Student: The target is a DUF1330 domain-containing protein from Actinomycetota, possibly a single domain of it. Its sequence is: MAAYFVAQYVVNDLDLYREYQKGAGPTIQAAGAELVVFDAAAETIEGNPPGPQTIVLKFEDTAAAKAWYGSEEYQAVVGKRLEATAGFAVISQSMNAG

The starting design is an 84-residue minibinder: SKKKKENPNWYFYGIAQYAKDAAERIKDERGSKKVGRLLEMLLNDALMIIEYYEELEVDEKDALKLLKDMKKLKKKIKKLLAQQ

A model of the two together, with the target as the first chain:
């Protein structure tokens, strides 16, 4: 069953975030993830979302998503994103009928 | 997609396409803080791709085209920011 990494945040340090992106991109490709949403200007419909930057990555399953997030290569750069941004990230499993 | 999986640069291509499309659709009120912030984010996306591929010293045709496209986008966005 597919799993989704869903993140939304404001970017407070663009230079540091850029360094994260350069390091993170190869890890996302190596994990075989799919970039489903990349939107720097997500429209707020309700509530108080933490920022407009919205990312959704699709993984083969929850184990693949967690393995990517916990990988040595990703963990080497994730601190840059956490410092450069304020918001949330979750891993959510698909409601697959199959 | 199959084409996405066959391209070793597919993740960066996705971001590049977003940034190009977003820059083309900027029709918001000139001087808006929201438009200015979006332009800064798009500039950052272009810079990220330029720096990544220049550090790799790529010679692959599709990657070189992407690099050229992002350099054009960088120049366009800098001009738009100067007009804010």
């Amino acid at each position: 069953m597919a799993a989704y990494f869903v993140a939304q945040y404001v970017v407070n340090d663009l230079d540091l975030y850029r360094e994260y992106q350069k390091g993170a991109g190869p890890t996302i490709q190596a994990a075989g993830a799919e970039l489903v949403v990349f939107d720097a200007a997500a429209e707020t419909i309700e509530g108080n979302p933490p920022g407009p930057q919205t990312i959704v990555l699709k993984f083969e399953d929850t184990a693949a998503a967690k393995a990517w997030y916990g990988s040595e290569e990703y963990q080497a750069v994730v601190g840059k994103r956490l410092e450069a941004t304020a918001g949330f990230a979750v891993i959510s499993q698909s409601m697959n009928a199959g | 997609s199959k084409k996405k999986k066959e391209n070793p640069n597919w993740y960066f291509y996705g971001i590049a396409q977003y940034a190009k499309d977003a820059a083309e659709r900027i029709k918001d009120e000139r001087g808006s803080k929201k438009v200015g912030r979006l332009l800064e984010m798009l500039l950052n996306d272009a810079l990220m791709i330029i720096e990544y591929y220049e550090e790799l010293e790529v010679d692959e045709k599709d990657a070189l085209k992407l690099l050229k496209d992002m350099k054009k986008l960088k120049k366009k966005i800098k001009k738009l920011l100067a007009q804010q």

Where does it sit on the target?

Tutor: Two binder helices cover a helical stretch of the target from L14 to Q29, strand residues including L35 and F38, and the loop at A40 and A41. All structures and outcomes here come from prediction, not measurement. Each trial mutates the baseline, meaning the best binder so far.

Student: What does D to L at position 45, in the second helix, do?

Tutor: The variant is predicted to bind far worse. D45 rests against target F38, which might seem to invite leucine, yet the mutant has no reliable placement. Aspartate may suit the polar surroundings, which include target Q21.

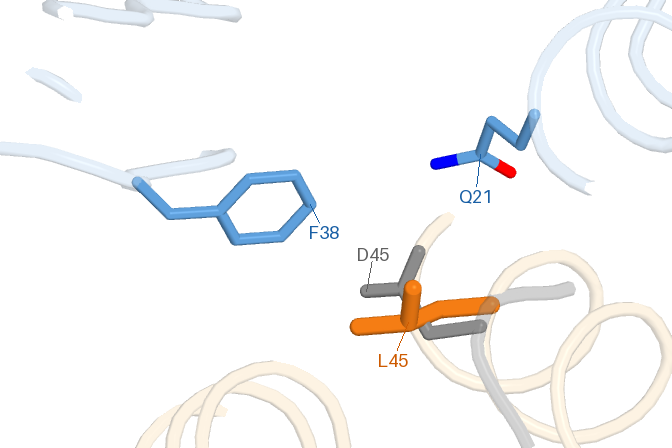
D to L at position 45 is overlaid on the earlier pose, with the old side chain gray, the new one orange, and target Q21 and F38 blue. In every panel, a dashed line is a polar contact in that particular model; the discussion ignores those that don't recur across predictions.

Student: And Y to N at position 11, in the first helix?

Tutor: The modelled interface deteriorates sharply. Y11 lies against target G25, I28, Q29 and L35, with a backbone hydrogen bond to Q29. With asparagine the docking becomes uncertain, probably because a small polar group cannot cover this largely nonpolar patch.

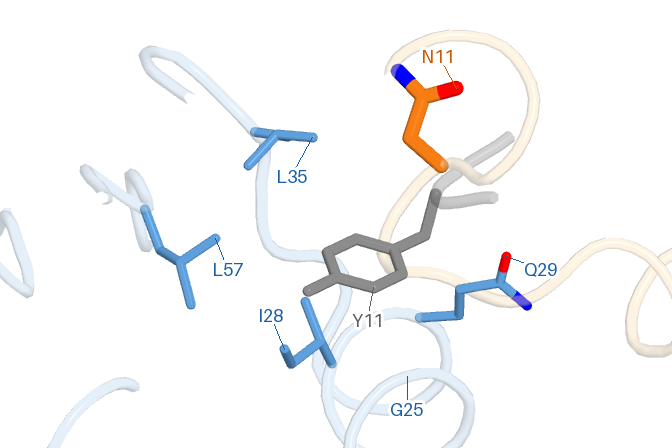
Y to N at position 11 is overlaid on the earlier pose beside target G25, I28, Q29 and L35.

Student: What about E to Y at position 40, in the second helix?

Tutor: It is far inferior by the score. E40 only grazes target L14, whereas tyrosine presses against it and hydrogen-bonds to target D15. The binder shifts, gaining contacts elsewhere, but its P8 and W10 lose their hold on target Q29. The new contacts apparently do not repay that displacement.

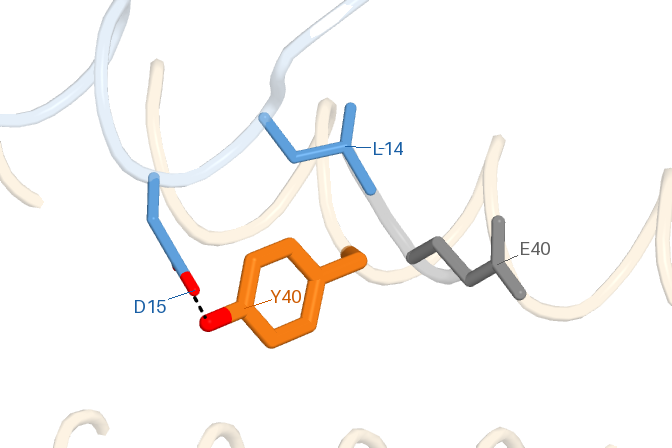
E to Y at position 40 is shown with target L14 and D15.

Student: How does Y to V at position 18, in the first helix, fare?

Tutor: Predicted binding is about the same, so Y18 stays. Tyrosine touches target F38, D39 and A40, hydrogen-bonding to the latter two. Valine keeps only F38, and some contacts elsewhere disappear. The contacts do not explain why this costs so little.

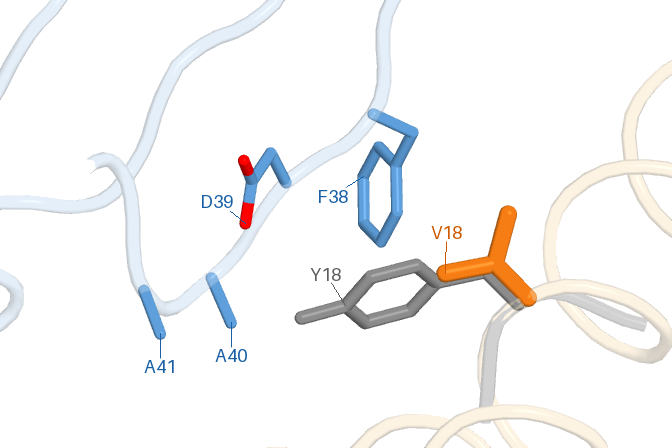
Y to V at position 18 is shown with target F38, D39, A40 and A41.

Student: What follows from L to P at position 47?

Tutor: Much worse binding is predicted. L47 leans on target R18, while the proline variant finds no dependable pose. Proline lacks the backbone hydrogen that a helix needs, so it probably distorts the second helix.

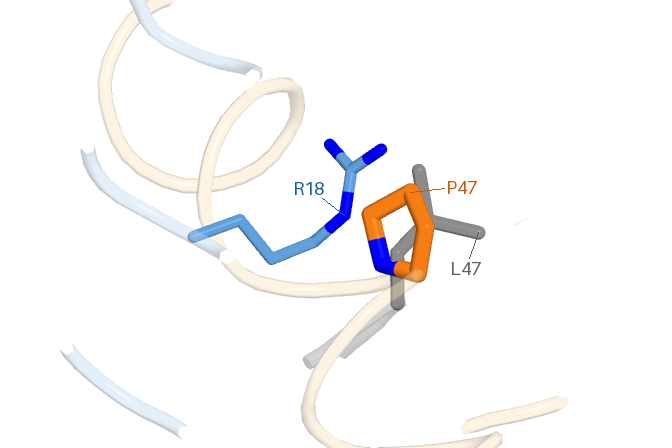
L to P at position 47 is overlaid on the earlier pose near target R18.

Student: And Y to Q at position 11?

Tutor: By the score, it is far inferior. Tyrosine's contacts around target I28 and L35 give way to an uncertain placement. Glutamine is longer than asparagine but also fails, suggesting that this patch needs a broad, nonpolar surface.

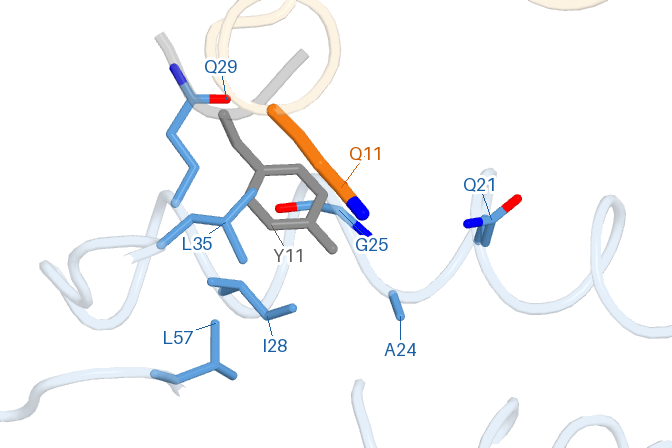
Y to Q at position 11 is shown with target residues including G25, I28, Q29 and L35.

Student: What does F to W at position 12, in the first helix, change?

Tutor: The modelled interface holds level, and F12 stays. Both rings cover target G25 and P26. Tryptophan also reaches target K22, but binder M48 loses that contact and binder N44 loses a hydrogen bond, so gains and losses may cancel.

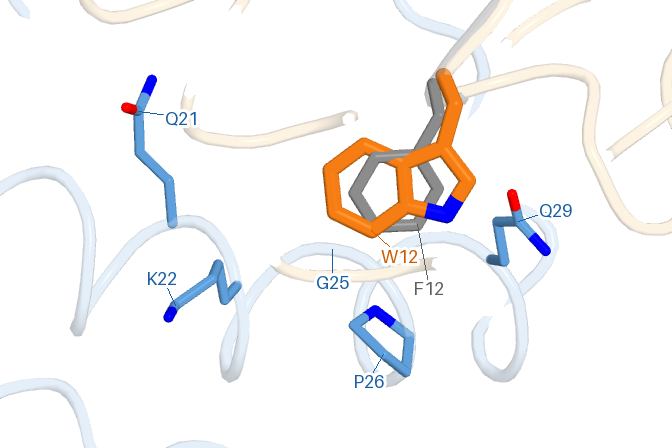
F to W at position 12 is shown with target residues including K22, G25 and P26.

Student: How about L to I at position 38, in the second helix?

Tutor: It roughly ties with the baseline and is not kept. Leucine touches target A40 and A41, isoleucine only A41. This loop seems to tolerate either nonpolar shape.

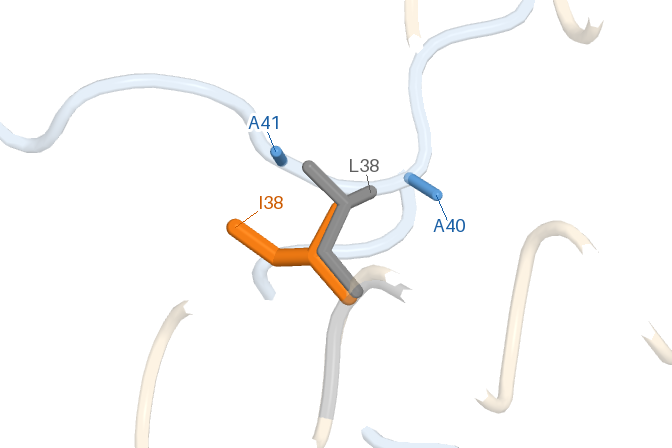
L to I at position 38 is shown with target A40 and A41.

Student: And F to A at position 12?

Tutor: This one is predicted to bind worse. Alanine makes no lasting contact where phenylalanine covers target G25 and P26. Since tryptophan is tolerated, a large ring probably helps to reach the helix surface that glycine leaves open.

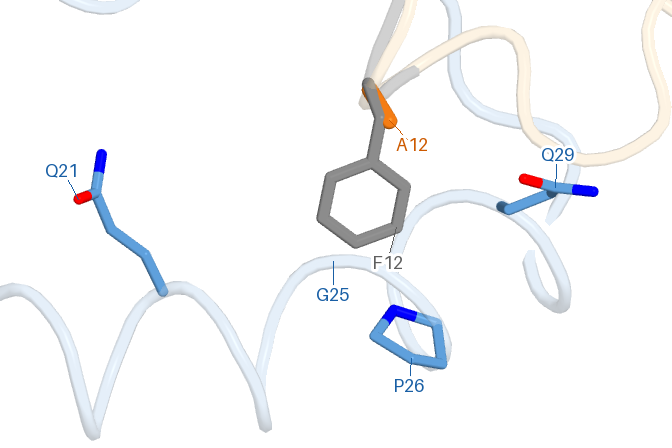
F to A at position 12 is shown with target Q21, G25, P26 and Q29.

Student: What happens with W to K at position 10, at the start of the first helix?

Tutor: The modelled interface improves, making this the baseline. W10 lies across target Q29, A33, E34 and L35, while lysine makes just a backbone hydrogen bond to Q29. However, binder N9 now touches target Q29 and hydrogen-bonds to the backbone of target G25, and binder Y11 trades target Q29 for L57. Removing the bulky ring may let its neighbours settle more favorably.

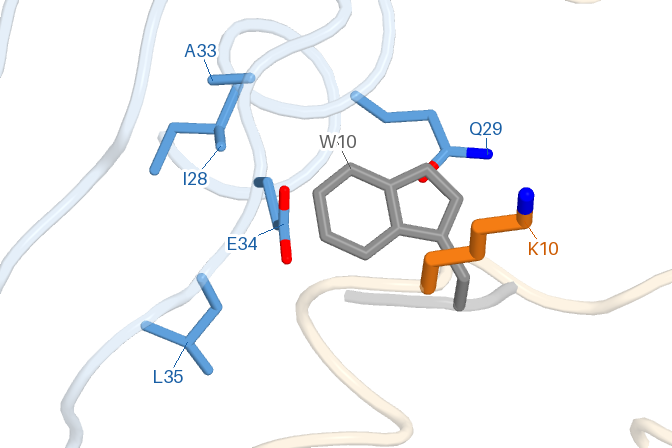
W to K at position 10 is shown with target I28, Q29, A33, E34 and L35.

Student: What about I to V at position 26, further along that helix?

Tutor: It is superior by the score and joins K10 in the baseline. Neither side chain steadily touches the target, so contacts do not explain the gain. An effect on the binder's own packing is possible.

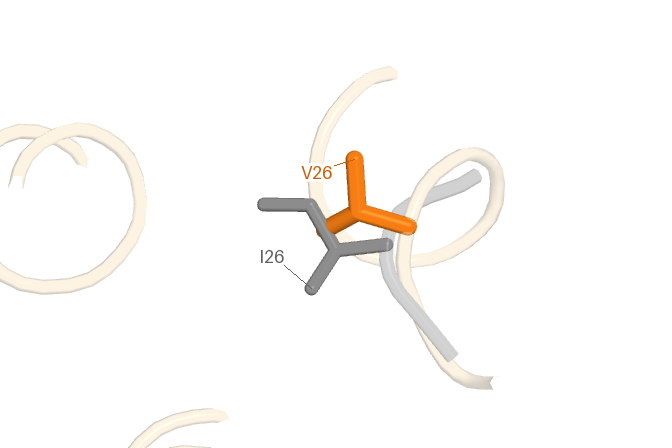
I to V at position 26 is shown with no target residue close enough to draw.

Student: And E to W at position 55, in the second helix?

Tutor: The modelled interface deteriorates greatly. E55 forms a salt bridge with target K22, and the tryptophan variant cannot be placed with confidence. The lost charge pairing, the added bulk, or both may be responsible.

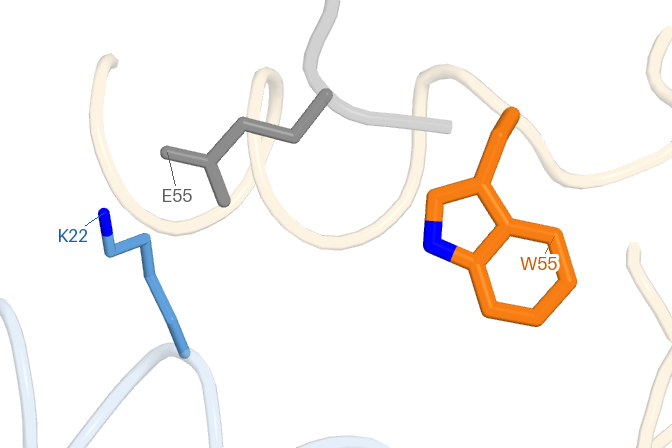
E to W at position 55 is overlaid on the earlier pose near target K22.

Student: How does Y to V at position 13, in the first helix, fare?

Tutor: It is predicted to bind better, so the baseline now carries K10, V13 and V26. Neither tyrosine nor valine has a persistent target contact here, leaving the cause unclear.

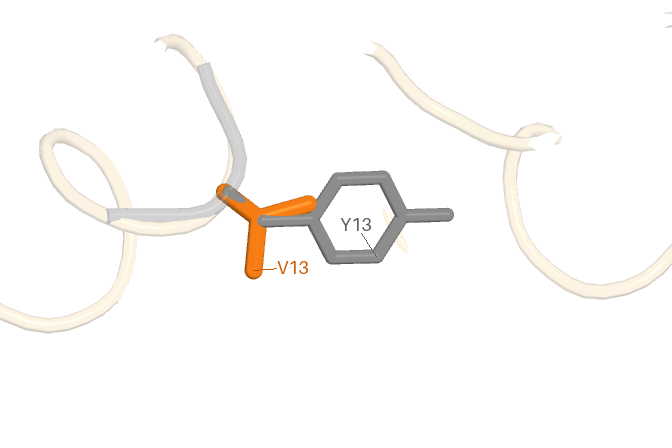
Y to V at position 13 is shown with no target residue within drawing range.

Student: What does G to K at position 14, next door, do?

Tutor: Predicted binding hardly changes, and G14 stays. Glycine just brushes target L35. Lysine rests on it, hydrogen-bonds to its backbone and forms a salt bridge with target E34, while binder Y18 loses its hydrogen bond to target D39. That loss, or the cost of ordering a flexible side chain, may offset the gains.

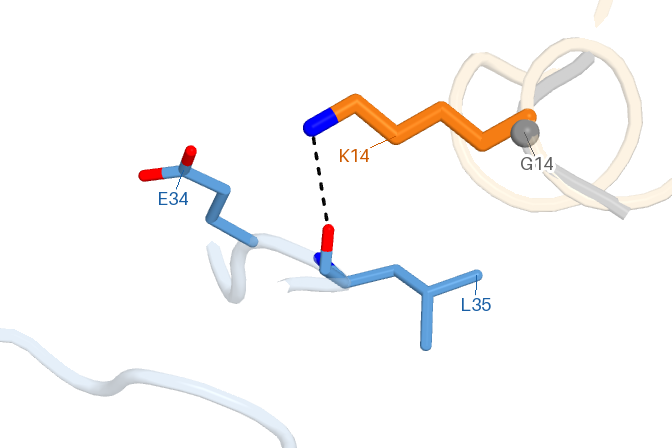
G to K at position 14 is shown with target E34 and L35.

Student: And R to F at position 37, in the second helix?

Tutor: The two are comparable by the score, so R37 stays. Arginine hydrogen-bonds to the backbone of target V11, whereas phenylalanine finds no steady partner. That bond appears dispensable.

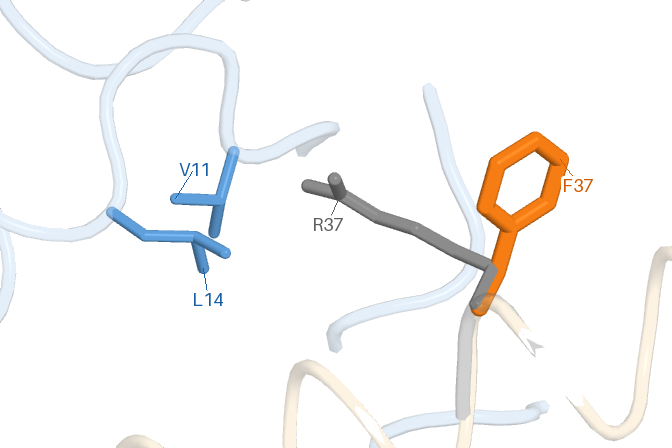
R to F at position 37 is shown with target V11 and L14.

Student: What about E to Q at position 51, in the same helix?

Tutor: The modelled interface is about as good, and the mutation is not kept. E51 forms salt bridges with target R18 and K22 but sits near the like charge of target E19. Glutamine hydrogen-bonds to both partners instead, perhaps trading weaker attraction for less repulsion.

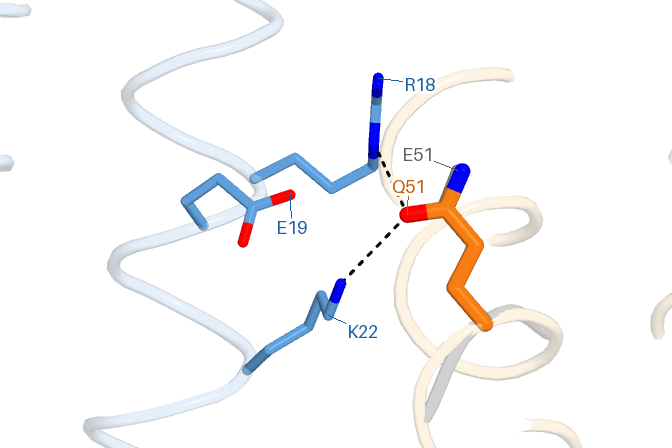
E to Q at position 51 is shown with target R18, E19 and K22.

Student: Which design is best overall?

Tutor: The one combining W to K at position 10, Y to V at position 13 and I to V at position 26. It is predicted to bind far better than the start, with a confidently modelled interface: SKKKKENPNKYFVGIAQYAKDAAERVKDERGSKKVGRLLEMLLNDALMIIEYYEELEVDEKDALKLLKDMKKLKKKIKKLLAQQ

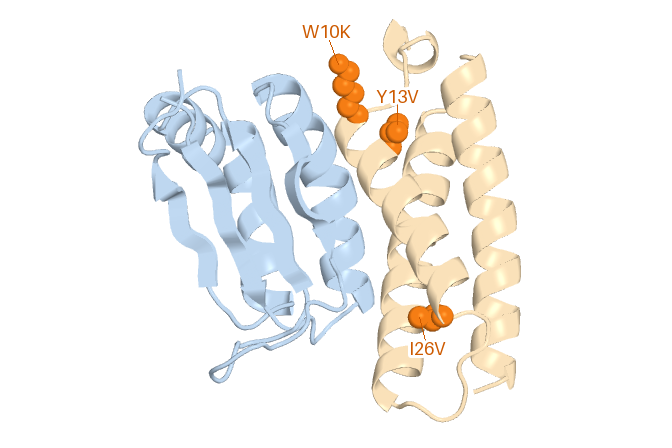
The final complex shows the target in pale blue, the binder in pale orange and the mutated side chains as orange spheres.

Student: So what does this target want from a binder?

Tutor: On the binder's first helix, the predictions favor aromatic rings: Y11 against target I28, L35 and L57, and F or W at position 12 over target G25. They prefer lysine to tryptophan at position 10, and valine at positions 13 and 26, away from the interface.

On the second helix, they favor keeping D45, which hydrogen-bonds to target Q21 in the final model, and E55, paired with target K22. Position 51 accepts E or Q opposite target R18 and K22. Binder M41, N44, M48 and Y52 also line the interface, though no trial tests them.

The predictions disfavor polar amides at position 11, alanine at 12, tyrosine at 40, leucine at 45, proline at 47 and tryptophan at 55. Extra contacts alone do not ensure better predicted binding, so judge each mutation by what happens across the whole interface.